User: What is the target, and where does the binder sit on it?

Target sequence: MNVGRWAYGVGGAAGAGGAGLFILISCAAPKLPLGDPQAEIAQMLAHSAANWNAGDLAAFMSDYARDSLTSYVTGGHVQYGWQPLYDHYQAAYFAPGKTRDSLTFEEVRVRPLTLDLALCTARFVLHHGGAVVASGPFTLLLQKRGDRWQILHDHTSSDPK

Starting binder sequence: MLSRREKRRIIRELRRLLRALRRRLREAERNGAYNDPFEGFFLFDIIDSNPDREEVDRGIEFIENELDSPAEIRELIRYARRRIRRVRRQ

Backbone model:
Amino acid sequence: MNVGRWAYGVGGAAGAGGAGLFILISCAAPKLPLGDPQAEIAQMLAHSAANWNAGDLAAFMSDYARDSLTSYVTGGHVQYGWQPLYDHYQAAYFAPGKTRDSLTFEEVRVRPLTLDLALCTARFVLHHGGAVVASGPFTLLLQKRGDRWQILHDHTSSDPK
Amino acid sequence: MLSRREKRRIIRELRRLLRALRRRLREAERNGAYNDPFEGFFLFDIIDSNPDREEVDRGIEFIENELDSPAEIRELIRYARRRIRRVRRQ
């Protein structure tokens, strides 16, 4: 798929002097700039799950925007702040002697909104001894900052028991 | 900045929440419930917010009907106890 190569722009040669670069990137340009938000965010989520499973809270939390307005919705409530979420996970799941069930993500679907904003839907799945013990859908609003997608808003629900 | 009367009210409400958490922990452990780290997070905010009766009632309803994670419940209990001590010292 050659869509990302349109970053050079096409037209310069028609109206300008003949010095234009003759290398054309494919004209099917829905991925300008050169990126694949679906693949990038899916990879971010795979690494996020791996970091959770490895007990690396700092790496897991690096996927959230480090901001007092970063927000989460769980249990019918909207909550704010990178640091409160970090402190919660550290105390309940990552401090010495704490345990975590294994995390995977499924059904990752990304909808680019702008060049640097995307909506992502997916499902979390928690495993204990190979069995699924919890799951549910979530929605993320993400912003790309530099080379990284970061979570601005996380709405997570658990499936009914 | 809290009056003595306000401190007593807040501690009374936090103790209601704490009792619900302790009862729920026994149920969750008895039932072999598994940890779901992606629920119950808002209860930490309630504990920190100097909650009123209505906020605690909503928290208790969630604890009784939806909160299954023993790790979450244990941390909420510890957090509420620390918060009560902090309110006393203000």

Reply: The target is a bacterial DUF4440 domain-containing protein. Its site combines helix residues, including Trp52, His88, Tyr89 and Tyr93, with strand residues such as His77, Gln79, Phe124 and Leu126. The 90-residue minibinder meets it through loops and parts of helices 2, 3 and 4. All structures and binding effects discussed here are computed, not measured.

User: What does Asn35Val do to the starting binder?

Reply: Predicted affinity decreases. Asn35, in a binder loop, only grazes target Asp101 and Leu126, and the mutant has no reliable pose. Such marginal contacts explain little, though branched, nonpolar valine may suit the loop poorly.

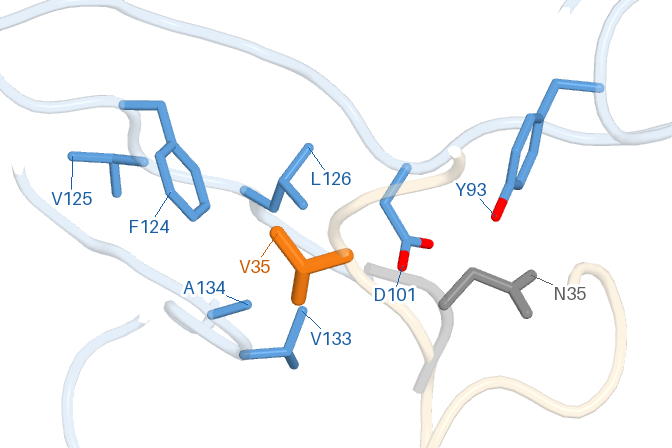
Asn35Val overlaid on the earlier pose, with the old side chain gray, the new one orange and target residues, including Asp101 and Leu126, blue. The close-ups each come from a single predicted structure, whose polar contacts are dashed; only those that persist from model to model count as bonds in the text.

User: What about Phe42Pro?

Reply: The modelled interface deteriorates. In helix 2, Phe42 rests against target Gly75, His77 and Gln79, with a backbone hydrogen bond to the last. The mutant cannot be placed confidently; proline removes both the aromatic ring and the backbone NH, and may distort the helix.

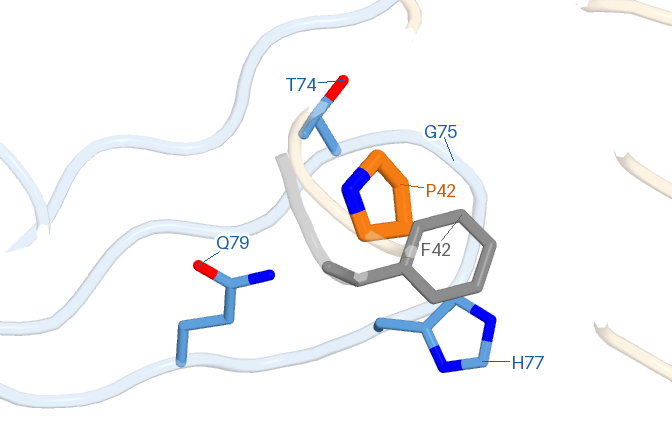
Phe42Pro beside target Gly75, His77 and Gln79.

User: And Asn35Asp?

Reply: Predicted affinity increases, making this mutant the current lead. Where asparagine brushes target Asp101 and Leu126, aspartate lies against target Tyr93, although binder Phe38 loses contact with target Leu126. The similarly sized but charged side chain may settle the loop differently.

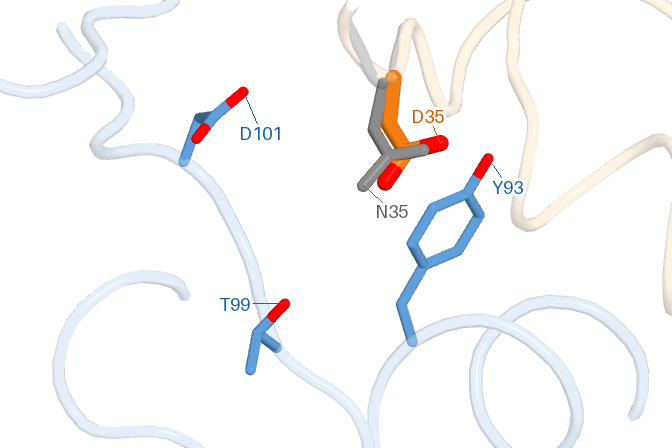
Asn35Asp near target Tyr93, Thr99 and Asp101.

User: How does Pro37Met + Asp48Leu compare with that lead?

Reply: Predicted affinity falls sharply. Loop residue Pro37 nestles against target Trp52, Tyr93 and Leu126, whereas Asp48 in helix 2 makes no lasting contact. No dependable pose emerges for the mutant. Losing proline's rigid ring is a plausible cause, but the two substitutions cannot be separated.

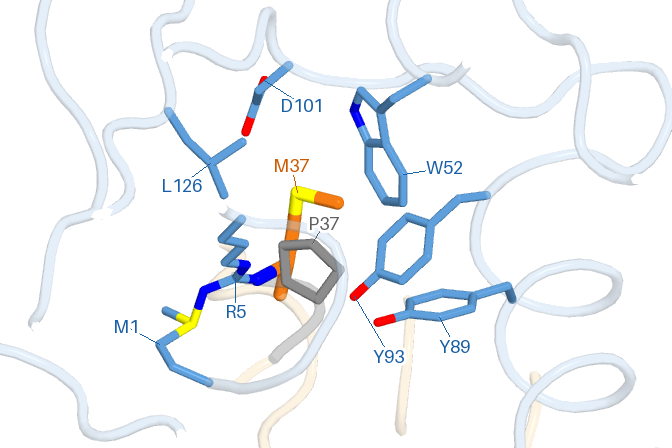
Pro37Met among target Trp52, Tyr93 and Leu126.

User: What happens with Ser69Met?

Reply: The modelled interface deteriorates badly. Ser69, in the loop before helix 4, hydrogen-bonds to target Tyr93. Methionine lacks the hydroxyl and needs more room, which may be why the mutant's placement is uncertain.

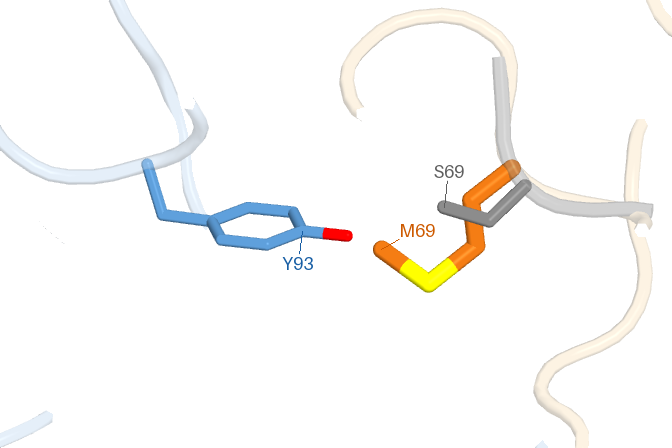
Ser69Met overlaid on the earlier pose beside target Tyr93.

User: And Glu39Tyr + Phe62Thr?

Reply: There is a large decrease in predicted affinity. In the current lead, loop residue Glu39 forms a salt bridge with target Lys161, and Phe62 in helix 3 skims target Gly75. The pair removes that charge and that ring, but with no trustworthy pose, neither substitution can be singled out.

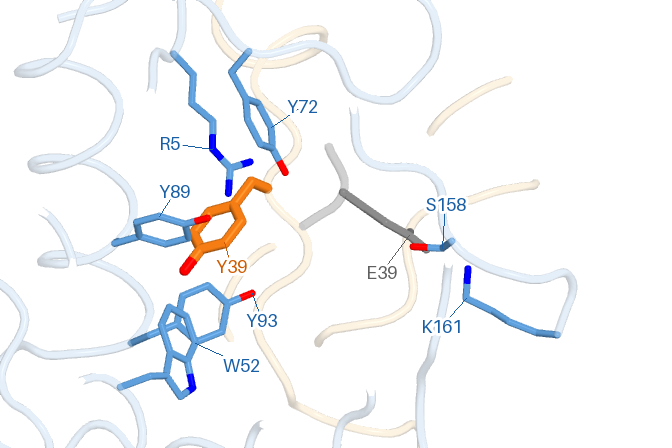
Glu39Tyr overlaid on the earlier pose near target Tyr72, Ser158 and Lys161.

User: What does Asp36Asn do?

Reply: Predicted affinity rises, and this becomes the current lead. Both versions of this loop residue contact target Phe124 and Ala134 and hydrogen-bond to target Ser158. Binder Phe38 regains target Leu126 while losing target Thr156. A neutral amide probably costs less than a carboxylate to bury beside nonpolar groups.

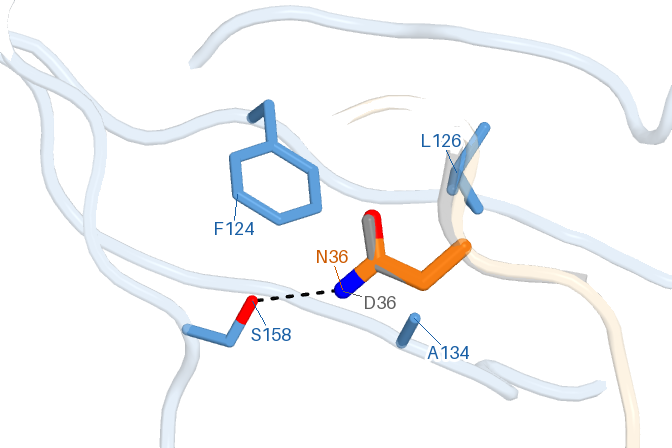
Asp36Asn with target Phe124, Leu126, Ala134 and Ser158.

User: How about Glu66Gln?

Reply: Predicted affinity is essentially unchanged, so the lead keeps Glu66. This helix 3 residue just reaches target Lys161, while glutamine makes no persistent contact. Binder Glu39 also loses its salt bridge to that lysine, suggesting the bridge contributes little.

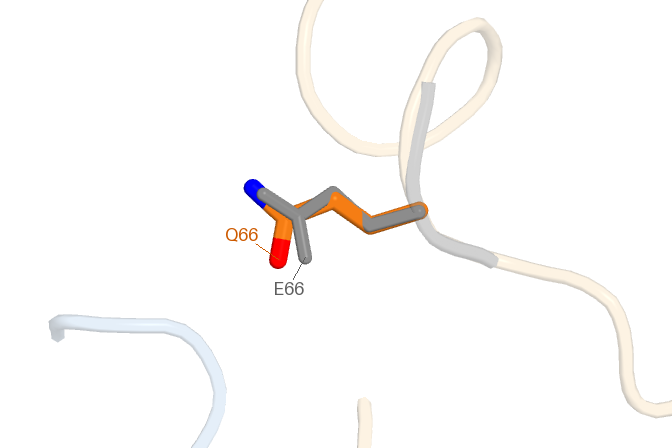
Glu66Gln, with no target residue close enough to draw.

User: What comes of Tyr34Gln + Phe42Asp?

Reply: The modelled interface deteriorates severely. Loop residue Tyr34 lies against target His128 and Val133, and glutamine keeps only the valine. At binder position 42, aspartate still touches target Gln79 but loses the backbone hydrogen bond and the contact with target His77. The pose shifts, and binder Glu39 and Asp68 lose target Lys161. Either missing ring, or both, could be responsible.

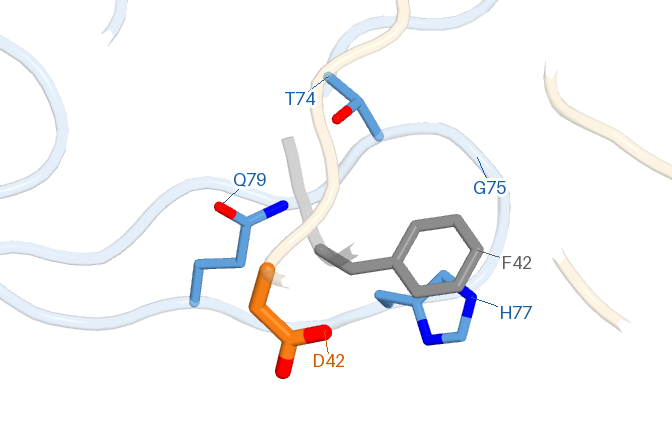
Phe42Asp beside target His77 and Gln79.

User: And Phe62Asn + Glu72Ile?

Reply: Predicted affinity falls. Asn62 hardly reaches target Gly75, where phenylalanine rests. In helix 4, Glu72 hydrogen-bonds to target His88 and Tyr93; isoleucine instead leans on that tyrosine, which gains a hydrogen bond from binder Asp35. The paired result leaves each substitution's share unclear.

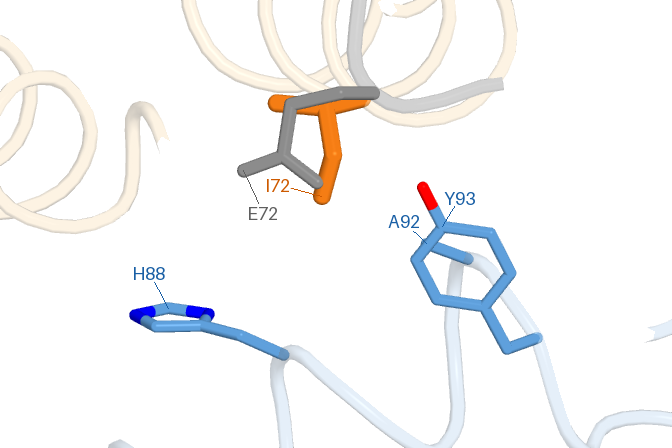
Glu72Ile near target His88, Ala92 and Tyr93.

User: What does Glu72Leu do?

Reply: The modelled interface improves, and Leu72 joins the current lead. Light contacts with target Ala92 and Tyr93 replace glutamate's hydrogen bonds, while that tyrosine gains packing from binder Phe41 and a hydrogen bond from binder Ser69. Leucine may let these neighbours settle around the ring. There are apparent costs: binder Asn36 loses target Phe124, binder Phe41 loses target Tyr72, and target Lys161 loses its salt bridge and has the like-charged binder Arg24 nearby.

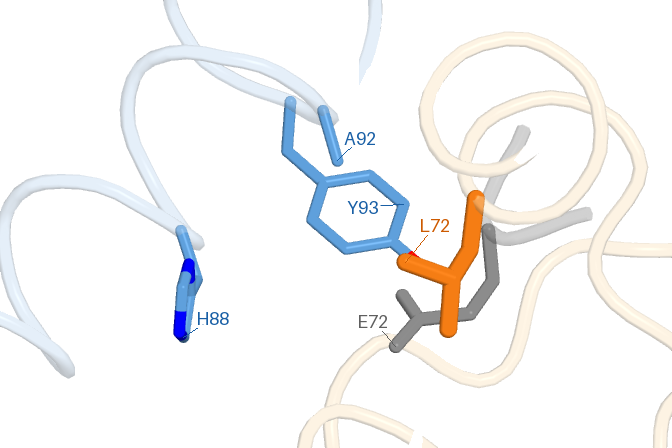
Glu72Leu near target His88, Ala92 and Tyr93.

User: How does Asp45Pro fare?

Reply: Predicted affinity decreases steeply. Asp45 in helix 2 hydrogen-bonds to target Gln79, whereas proline holds no stable contact. Binder Phe41 also loses its backbone hydrogen bond to that glutamine, consistent with a disturbed helix. Binder Arg24 no longer sits near target Lys161, but that does not compensate.

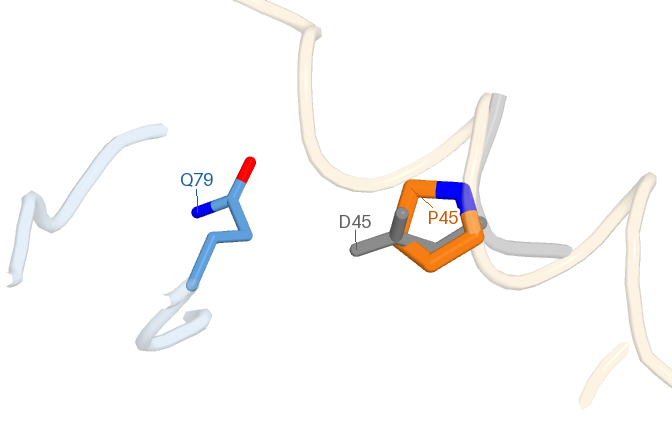
Asp45Pro beside target Gln79.

User: What about Glu39Gln + Phe44Tyr?

Reply: Predicted affinity increases, and both substitutions enter the current lead. Glu39's hydrogen bond to target Ser158 gives way to glancing contacts with target Thr74 and Ser158. In helix 2, Tyr44 lies on target His88 as phenylalanine does. Binder Asn36 recovers target Phe124, binder Glu75 gains a salt bridge with target Lys98, and binder Arg24 is clear of target Lys161. These indirect changes may explain the gain, which cannot be assigned to either substitution alone.

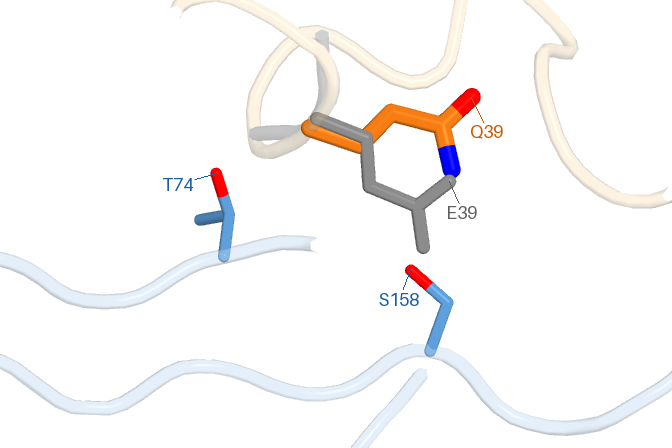
Glu39Gln near target Thr74 and Ser158.

User: And Phe62Gln?

Reply: Predicted affinity falls a long way. Glutamine trades the ring's packing against target Gly75 for a hydrogen bond to its backbone. Binder Phe41 loses target Tyr93, and binder Glu75 loses its salt bridge. Glycine leaves the backbone exposed, and a broad ring seems to suit that surface better than a flexible amide.

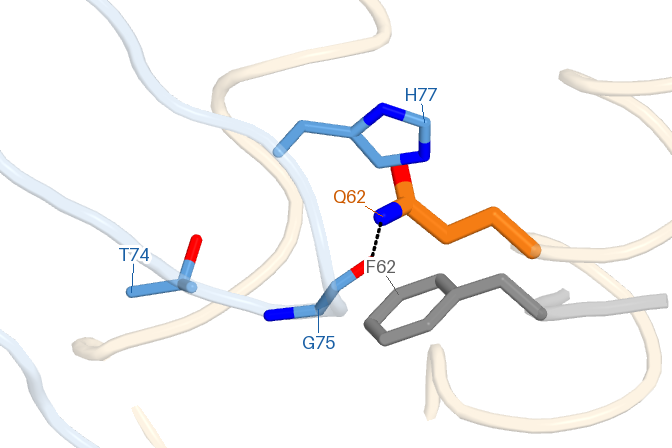
Phe62Gln beside target Thr74, Gly75 and His77.

User: What happens with Asp68Trp?

Reply: The modelled interface deteriorates greatly. Loop residue Asp68 sits against target Lys161, but tryptophan finds no steady partner. Binder Phe41 and Ser69 both lose target Tyr93, so the bulky indole may reshape the loop and disturb nearby contacts.

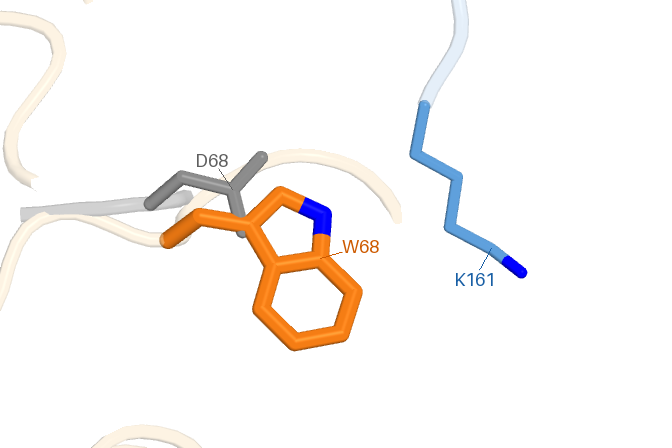
Asp68Trp near target Lys161.

User: How about Phe38Met + Leu72Phe?

Reply: Predicted affinity decreases sharply. Loop residue Phe38 fills a pocket of target Trp52, Tyr89, Leu103, Phe124 and Leu126, while binder Leu72 brushes target Ala92 and Tyr93. The mutant has no convincing pose. Methionine may fill the pocket poorly, or Phe72 may crowd its neighbours; neither effect is isolated.

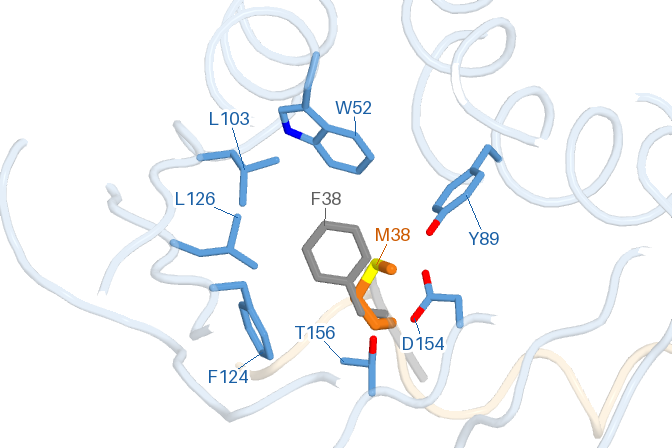
Phe38Met among target Trp52, Tyr89, Leu103, Phe124 and Leu126.

User: What does Tyr44Gln do?

Reply: It brings a large fall in predicted affinity. Tyrosine lies against target His88, which glutamine scarcely reaches. Binder Phe41 also exchanges target Tyr89 and Tyr93 for target Tyr72 and Gln79, and loses its backbone hydrogen bond. A ring at position 44 probably helps hold helix 2 in place.

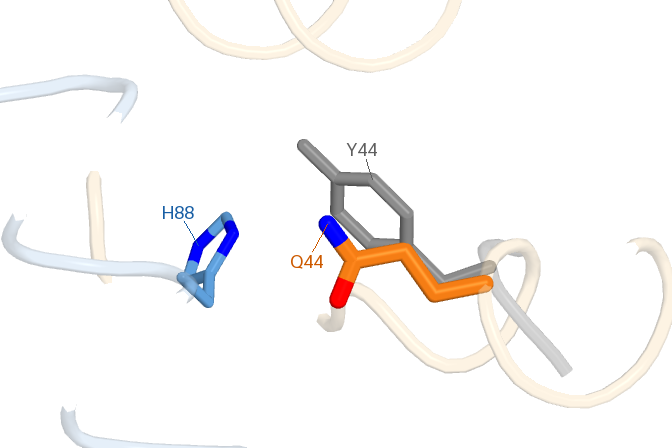
Tyr44Gln beside target His88.

User: Which design ranks best overall?

Reply: The one carrying Asn35Asp + Asp36Asn + Glu39Gln + Phe44Tyr + Glu72Leu. Its predicted affinity is far above that of the starting binder, and its interface is modelled with confidence.

Final binder sequence: MLSRREKRRIIRELRRLLRALRRRLREAERNGAYDNPFQGFFLYDIIDSNPDREEVDRGIEFIENELDSPALIRELIRYARRRIRRVRRQ

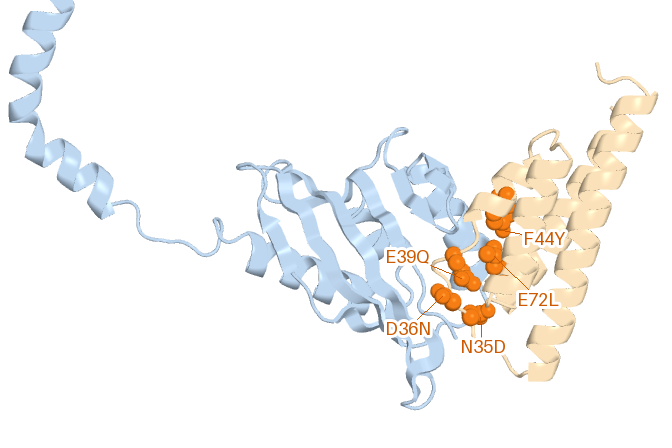
The final complex, with the target pale blue, the binder pale orange and side chains that differ from the start as orange spheres.

User: What does this target want from a binder?

Reply: The predictions favor a core of rings. Binder Pro37 and Phe38 occupy the hydrophobic pocket around target Trp52, while binder Phe41 and an aromatic residue at 44 meet the helix bearing target His88. Binder Phe42 and Phe62 cover the target stretch from Gly75 to Gln79. Support for Pro37 and Phe38 comes from contacts and paired substitutions, and for Phe41 from contacts alone.

Around that core, they favor compact polar binder residues: Asp35 and Ser69 beside target Tyr93, neutral Asn36 at target Ser158, Asp45 at target Gln79 and Asp68 near target Lys161. Leucine is preferred to glutamate at binder position 72, and Gln39 is favored together with Tyr44. A salt bridge to target Lys161 appears dispensable.

The predictions disfavor proline at binder positions 42 and 45, valine at 35, bulky replacements at 68 and 69, and swapping interface aromatics for smaller polar side chains, even when the swap adds a hydrogen bond.